# Fitting an antibody Fv to a 2Fe-2S ferredoxin

The target was a 2Fe-2S ferredoxin from an Acidobacteriota bacterium, one of a family of small electron carriers.

Target sequence: MPKITILPDTVSGEIESGTNLLKGAEILGIELLHSCGGLAACTTCRIIVKEGHENLSPIKLAEEEVLAETGILHSHRLACQARVFGDVIFERPVWPPGPHSGLTGD

Starting Fv: VH: QVQLQESGPGLVKPSETLSLTCAVSGYSIYSFVTFGWIRQPPGKGLEWIGSIDLYGLPFYNPSLKSRVTISVDTSKNQFSLKLSSVTAADTAVYYCAGPGKTEQPSWNWGQGTLVTVSS VL: QSVLTQPPSVSAAPGQKVTISCSGSSSNTDSLIFSWYQQLPGTAPKKLIYDNNKRASGIPDRFSGSKSGTSATLGITGLQTGDEADYYCGTFYRPGRYVFGGGTKLEIK

A model of the two together, with the target as the first chain:
């Protein structure tokens, strides 16, 4: 089974092959923000693949277009579009500081 | 009870910048994942201006993109709109909106504020 | 030019049923997810339907939504005079844009 590792949380676990990274993160207890229902219509679920890019499903037209529109195609994937078939390490965006954020690491 | 409340000048002179702020109350701004601005000229339909996610990455209506800036300030529980070089065609009720974490994809609406562009 | 087309108006008598259509026109949007909003006179829009067919919190079951391909339909049964409003469909539109239909005025006669 593919092992996914989520940074900066440093959480790892085995996920069934063909599972998208948004669902994979949820199974491991890590919330990835998303807003468009998984249609590749927004970039809120964006991630940076650190290792194992070859173990993810290829970028399709919809994902490519929305990443290009925001200028992040060269650096990001959408977690809702990337299905895992082997070991992967990826980094999620850090929530900005604010009321009740808990992002300070204390 | 989550509330979205627009604030800013109700009258703006032509060629100047329209500037609005949306205050989020009753919940942390982290209860919303995307923030939007939508406008409605008097007697007309709804027009999406743009949106921004919690991380600060925006999308803009192509018809307005050269004149629009949307920003989010999570430390103040607010997000904002700036629309530069306004004309009478920009007179409208301006709504801030957010989808929240539930009932997605869709918009939850503020009360709206009329901005009139006039000399 | 609107990506989503709605009839400008519909009318019906109290107690009757009405449907309001919302038609998309782009091949790149054949996987649309629709929402519906009610705007009573002089008020902000209110969410009725999200995710094509799910009612927002507090919306009675006489409001319904459906989707077929790139088109959506809002159904309202048991019409009441308080349902007289403008109704808008909306959807995320690739890449990263949101669009509204032109709106439909519902008249109760």
């Amino acid at each position: 089974m593919p092992k996914i590792t989520i940074l900066p949380d440093t959480v790892s676990g085995e996920i069934e092959s063909g599972t998208n990274l948004l669902k994979g993160a949820e199974i491991l207890g890590i919330e990835l923000l998303h807003s468009c229902g998984g249609l590749a219509a927004c970039t809120t679920c964006r991630i940076i693949v650190k290792e194992g890019h070859e173990n993810l499903s290829p970028i399709k037209l919809a994902e490519e277009e929305v990443l290009a529109e925001t200028g992040i195609l060269h650096s990001h994937r959408l977690a809702c579009q990337a299905r895992v078939f082997g070991d992967v390490i990826f980094e999620r965006p850090v929530w900005p500081p604010g009321p009740h954020s808990g992002l300070t690491g204390d | 009870q989550v509330q979205l409340q627009e604030s800013g000048p109700g009258l703006v002179k032509p060629s100047e910048t329209l500037s609005l702020t949306c205050a989020v109350s009753g919940y942390s701004i982290y209860s919303f994942v995307t923030f939007g601005w939508i406008r409605q000229p008097p007697g007309k339909g709804l027009e999406w201006i743009g949106s921004i996610d919690l991380y600060g990455l925006p999308f803009y209506n192509p018809s307005l993109k050269s004149r629009v800036t949307i920003s989010v300030d999570t430390s103040k529980n607010q997000f904002s709109l700036k629309l530069s070089s306004v004309t009478a065609a920009d007179t409208a009720v301006y709504y801030c909106a957010g989808p929240g974490k539930t009932e997605q994809p869709s918009w939850n609406w503020g009360q709206g504020t009329l901005v009139t562009v006039s000399s | 030019q609107s990506v989503l087309t709605q009839p400008p108006s519909v009318s019906a008598a109290p107690g009757q049923k009405v449907t309001i259509s919302c038609s998309g026109s782009s091949s790149n949007t054949d996987s649309l997810i629709f929402s519906w909003y009610q705007q009573l006179p002089g008020t902000a829009p209110k969410k009725l339907i999200y995710d094509n067919n799910k009612r927002a919190s507090g919306i009675p079951d006489r409001f319904s939504g459906s989707k077929s391909g790139t088109s959506a339909t809002l159904g309202i049964t048991g019409l009441q005079t308080g349902d007289e409003a403008d109704y808008y469909c909306g959807t995320f539109y690739r890449p990263g844009r949101y669009v509204f239909g032109g709106g439909t005025k519902l008249e109760i006669k």

The site ran from the target's Leu33–Thr43 loop across Arg46 to a helix bearing Val66 and Thr70, and included a proline-rich stretch around Trp95. Binder residues are marked HC (heavy chain) or LC (light chain), and unmarked residues are the target's. Numbering is sequential along each chain. All structures and binding outcomes were computed, and none was checked by experiment.

## 1. HC L54N, LC L32E

The HC L54N, LC L32E variant was predicted to be a far worse binder than the starting design, the first incumbent. It could not be placed reliably on the target. HC Leu54, in CDR-H2, had rested against Leu33 and Pro96, a nonpolar patch that may suit asparagine poorly. LC Leu32 had only grazed Leu39.

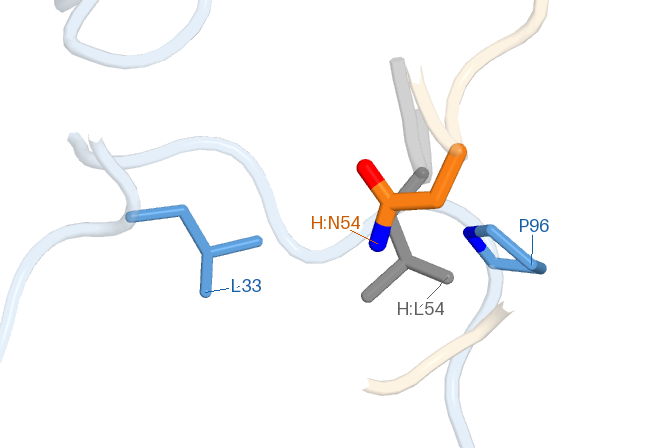
HC L54N near Leu33 and Pro96, with the old side chain in gray, the new in orange and target residues in blue. Each close-up shows one of several predicted models, with close polar atoms joined by dashes; a bond that most other predictions lack is treated as absent in the text.

## 2. HC Y30S/Y55Q

HC Y30S/Y55Q made the Fv stick much less tightly in the prediction, again leaving no trustworthy binding geometry. HC Tyr30, in CDR-H1, had lain along Trp95 and Pro96, hydrogen bonding to nearby backbone. HC Tyr55 had spanned Leu33, Arg46 and Pro93–Trp95. Removing both rings probably sacrificed too much buried surface.

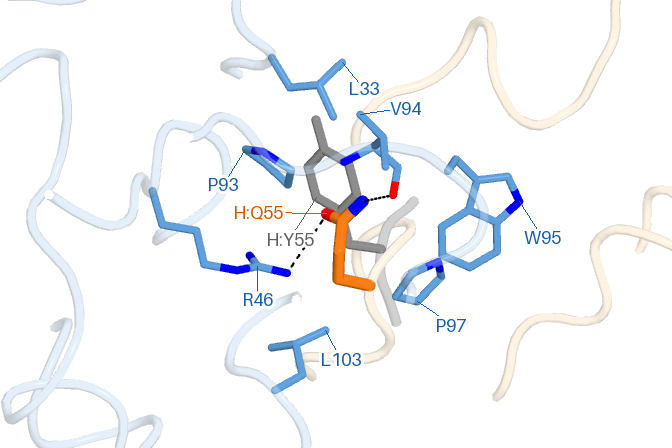
HC Y55Q beside Leu33, Arg46 and Pro93–Trp95.

## 3. HC F59L, LC S31D

Computed binding by the HC F59L, LC S31D variant surpassed the incumbent's, and both mutations were kept. HC Leu59 retained Cys42 and Thr70 but gave up the phenylalanine's contacts with Thr43, Val66 and Glu69. LC position 31 stayed marginal to Leu39. The smaller side chain may have let the Fv settle differently, since HC Lys101 reached Trp95 and HC Gln104 bonded to the His34 backbone.

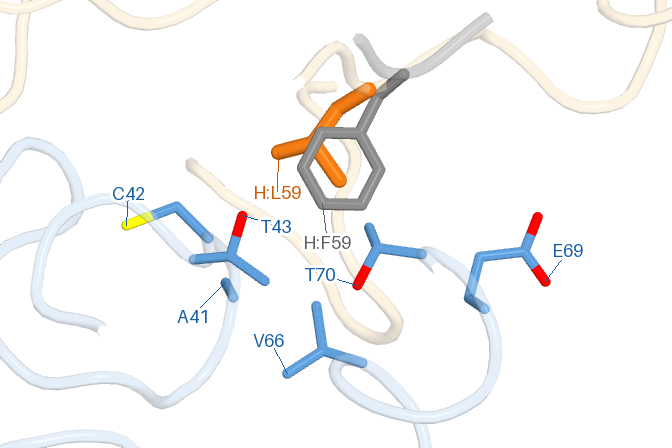
HC F59L among Cys42, Thr43, Val66, Glu69 and Thr70.

## 4. HC L54Y/L57Q

With HC L54Y/L57Q, the Fv ended up binding worse in the model. HC Tyr54 found no partners beyond the leucine's Leu33 and Trp95. HC Gln57 kept Arg46 but lost Thr43 and Thr70, whose methyl groups plausibly preferred leucine. HC Tyr30 also lost its backbone hydrogen bonds.

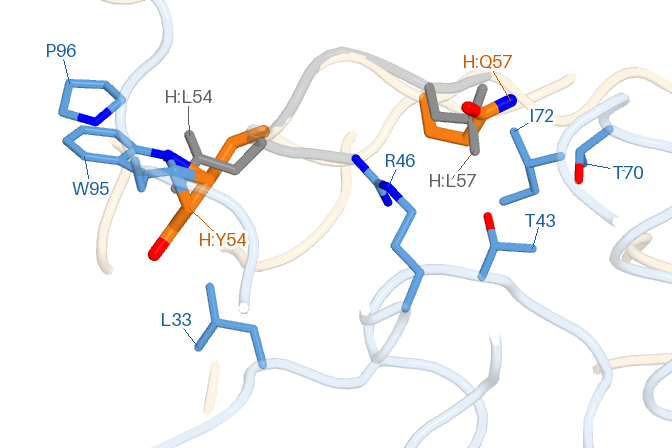
HC L54Y/L57Q with Leu33, Thr43, Arg46, Thr70 and Trp95.

## 5. HC S28R/Y30R

The binder carrying HC S28R/Y30R showed essentially no change in predicted affinity and was not adopted. HC position 28, already peripheral, made no lasting contact. HC Arg30 held Trp95 but lost Pro96, His100 and the tyrosine's backbone bonds. The Fv shifted, and new contacts such as HC Thr74 against Trp95 may have compensated.

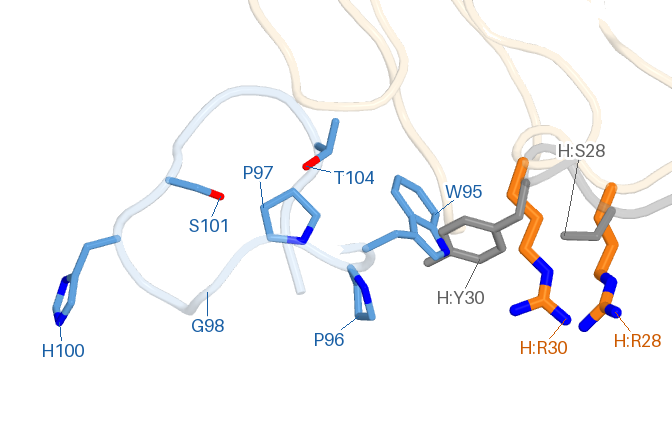
HC S28R/Y30R alongside Trp95, Pro96, Gly98 and His100.

## 6. HC Y55L/P58I

The HC Y55L/P58I variant was modelled as a worse binder than the incumbent. HC Leu55 still met Arg46, Pro93 and Trp95 but missed Leu33 and Val94, suggesting that leucine could not cover this patch as a flat ring did. HC position 58 merely brushed Thr70 before and after.

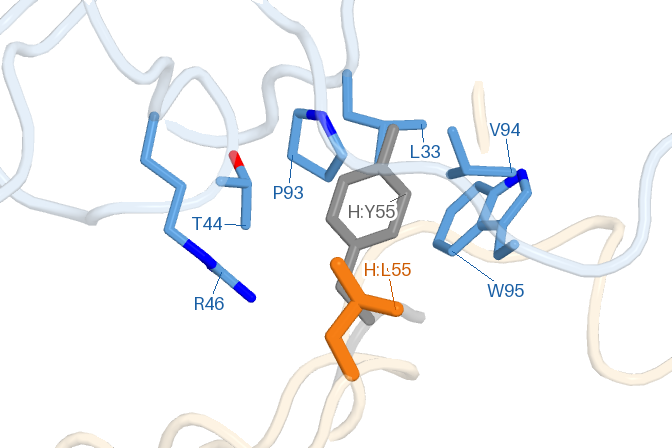
HC Y55L facing Leu33, Arg46 and Pro93–Trp95.

## 7. HC Y55T, LC I33P

HC Y55T with LC I33P was predicted to loosen the Fv's grip. HC Thr55 hydrogen bonded to Arg46 and kept Pro93 and Trp95, but it too lost Leu33 and Val94. In CDR-L1, LC Pro33 retained Leu39 and lost Gly37. The salt bridge from HC Lys101 to Glu31 also broke, so one new hydrogen bond apparently could not cover the losses.

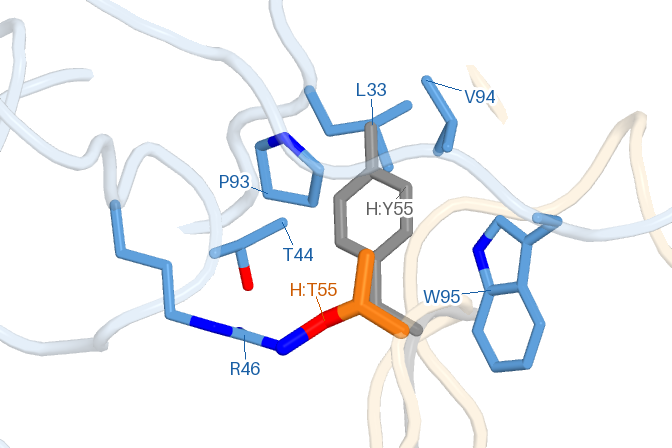
HC Y55T near Leu33, Arg46 and Pro93–Trp95.

## 8. HC Y55F, LC G96T

Predicted binding by the HC Y55F, LC G96T variant trailed the incumbent's. HC Phe55 preserved all the tyrosine's packing partners. In CDR-L3, LC Thr96 lost the glycine's faint touch on Ala41 and Val66, while LC Arg97 gained a salt bridge to Glu69. These local changes did not readily explain the decline, though HC Tyr30 again lost its backbone bonds.

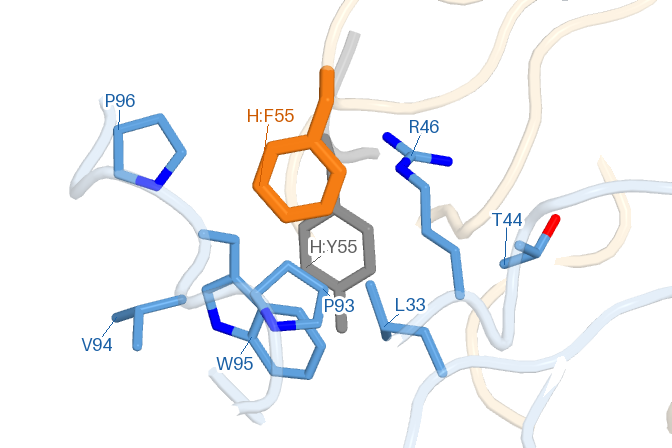
HC Y55F against Leu33, Arg46 and Pro93–Trp95.

## 9. HC P99E/P105Y

With HC P99E/P105Y, the Fv was computed to bind better, and this variant became the incumbent. Both positions lay in CDR-H3. HC Pro99 had made no stable contact, whereas glutamate hydrogen bonded to Ser35. HC Pro105 had touched only Cys36, whereas tyrosine lay along His34–Gly37 and hydrogen bonded to His34. This run of mostly small residues probably welcomed a broad ring and polar partners, although the two contributions were not separated.

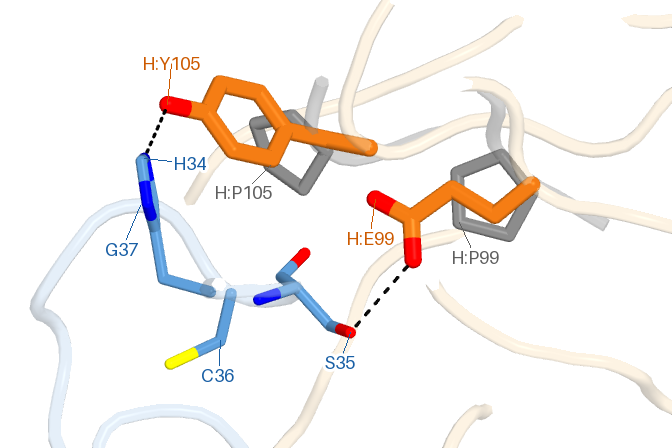
HC P99E/P105Y at His34, Ser35, Cys36 and Gly37.

## 10. HC L59I/E99V

Compared with the incumbent, the HC L59I/E99V variant showed little change in expected affinity and was set aside. HC Ile59 traded Cys42 for Thr70, and HC Val99 gave up the hydrogen bond to Ser35. That bond was therefore perhaps dispensable, or was offset by HC Leu57 reaching Thr70 and Ile72.

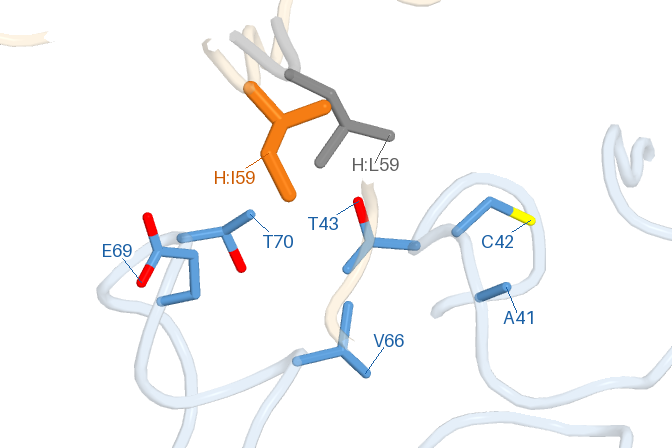
HC L59I near Cys42 and Thr70.

## 11. HC V33Q, LC G96V

The HC V33Q, LC G96V variant was a better predicted binder than the incumbent and replaced it. HC Gln33, in CDR-H1, kept the valine's contact with Leu33 and added a hydrogen bond to the His34 backbone, a natural partner for an amide. LC Val96 lost the glycine's backbone bond to Ala41 and made no lasting contact. HC Leu57 and HC Leu59 both regained Thr70, which may also have helped.

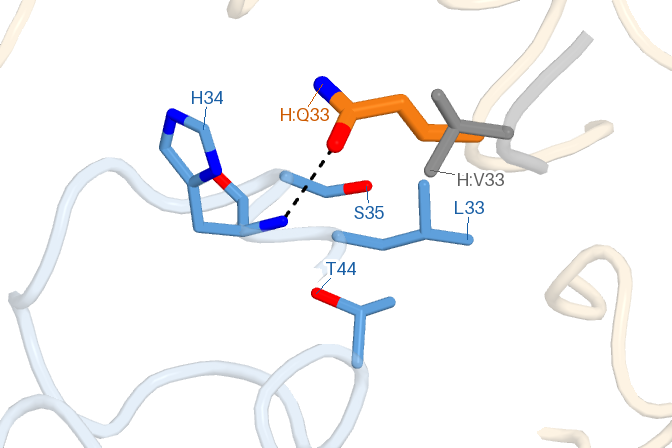
HC V33Q beside Leu33, His34 and Ser35.

## 12. HC Q33V/L59I

HC Q33V/L59I made the modelled Fv stick less tightly. HC Val33 touched Leu33 and Ser35 but could not supply the bond to His34, and HC Thr34 lost its bond to Ser35. HC Ile59 kept Cys42 but lost Thr70. Because HC L59I had been tolerated in variant 10, losing the glutamine was the likelier cause, though the backgrounds differed.

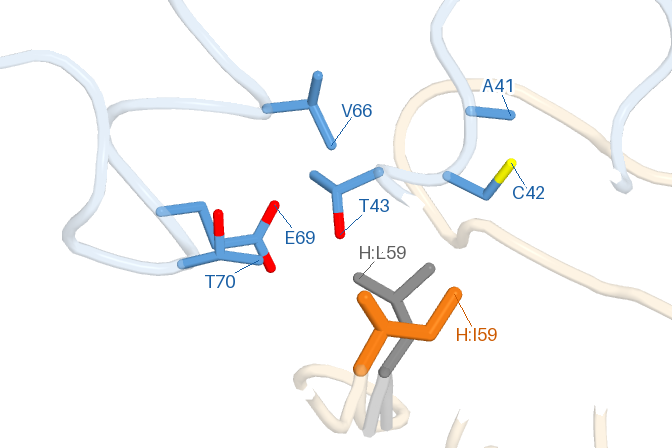
HC L59I with Cys42, Thr43 and Thr70.

## 13. HC Y60K/Y105D

Computed binding by the HC Y60K/Y105D variant fell far behind the incumbent's. HC position 60 lost only a glancing contact with Glu69, but HC Asp105 lost the tyrosine's entire hold on His34–Gly37. A short carboxylate probably could not substitute for the ring. HC Leu57 and HC Leu59 also left Thr70.

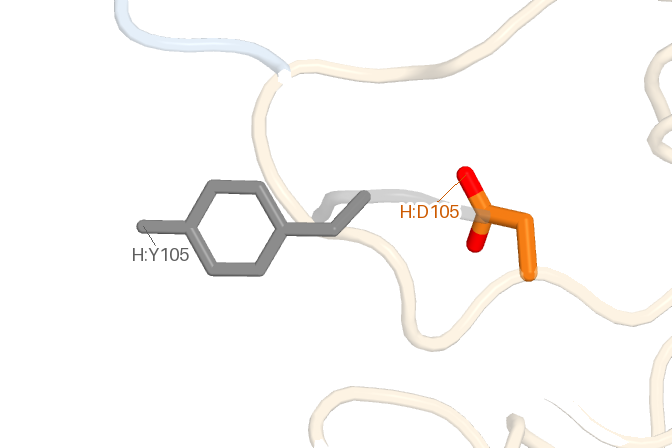
HC Y105D, with the old binder overlaid on the new pose and no target residue near enough to draw.

## 14. HC Y30T/Y55F

With HC Y30T/Y55F, the Fv was predicted to bind about as well as before, and the incumbent stayed. HC Thr30 kept Trp95 and lost His100. HC Phe55 kept Leu33, Pro93 and Val94, exchanging Arg46 for Trp95. This suggested that neither the ring at HC 30 nor the hydroxyl at HC 55 was essential here.

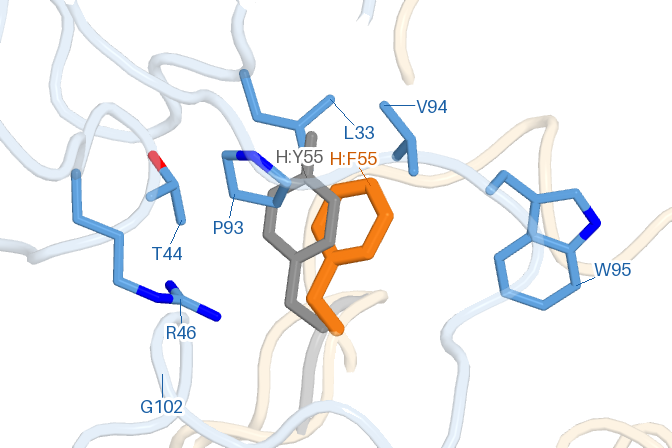
HC Y55F among Leu33, Arg46 and Pro93–Trp95.

## 15. HC Y105E, LC I33M

The binder carrying HC Y105E and LC I33M showed a large loss of predicted affinity. HC Glu105 made no stable contact, LC Met33 met Leu39 instead of Gly37, and the Fv moved on the target, breaking the bond between HC Glu99 and Ser35. With variant 13, this pointed to the loss of the ring at HC 105, or the acid replacing it, as the probable cause.

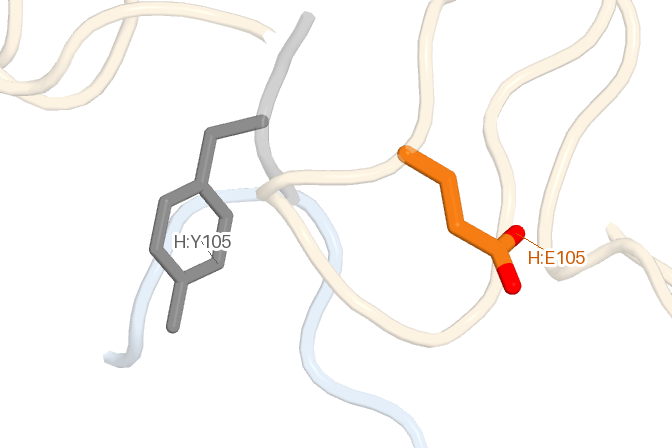
HC Y105E, with the old binder superimposed on the new pose and no target residue within drawing range.

## The best design and what the target favored

Variant 11 was the best overall, carrying HC V33Q/F59L/P99E/P105Y and LC S31D/G96V. Its interface was modelled with confidence, and it was predicted to bind far better than the starting Fv.

Final Fv: VH: QVQLQESGPGLVKPSETLSLTCAVSGYSIYSFQTFGWIRQPPGKGLEWIGSIDLYGLPLYNPSLKSRVTISVDTSKNQFSLKLSSVTAADTAVYYCAGEGKTEQYSWNWGQGTLVTVSS VL: QSVLTQPPSVSAAPGQKVTISCSGSSSNTDDLIFSWYQQLPGTAPKKLIYDNNKRASGIPDRFSGSKSGTSATLGITGLQTGDEADYYCGTFYRPVRYVFGGGTKLEIK

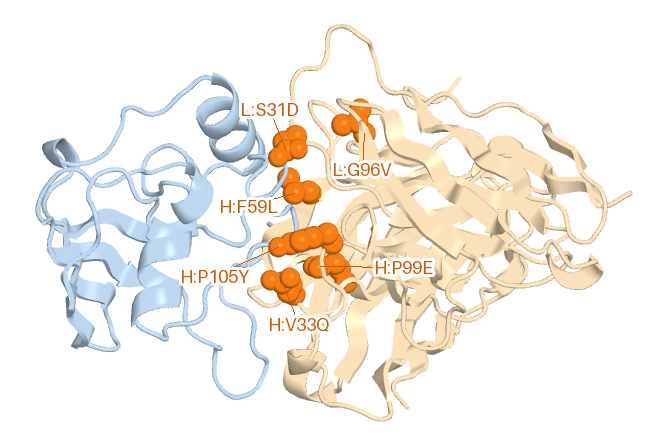
The final complex, with the target pale blue, the binder pale orange and side chains that differ from the start shown as orange spheres.

Every variant changed two residues, so preferences at single positions remained inferences. Along Leu33–Gly37, the predictions favored packing combined with hydrogen bonding: tyrosine at HC 105, glutamine at HC 33 and, less decisively, glutamate at HC 99. Over Leu33 and Pro93–Trp95, they favored an aromatic ring at HC 55 with leucine at HC 54. Leucines at HC 57 and HC 59 suited the surface around Thr70, while HC 30 accepted arginine or threonine. Salt bridges from HC Asp53 to Arg46, HC Lys101 to Glu31 and LC Arg97 to Glu69 completed the model but were never probed directly.

The predictions argued against acids at HC 105, nonaromatic residues at HC 55 and, more tentatively, polar replacements for the leucines at HC 54 and HC 57.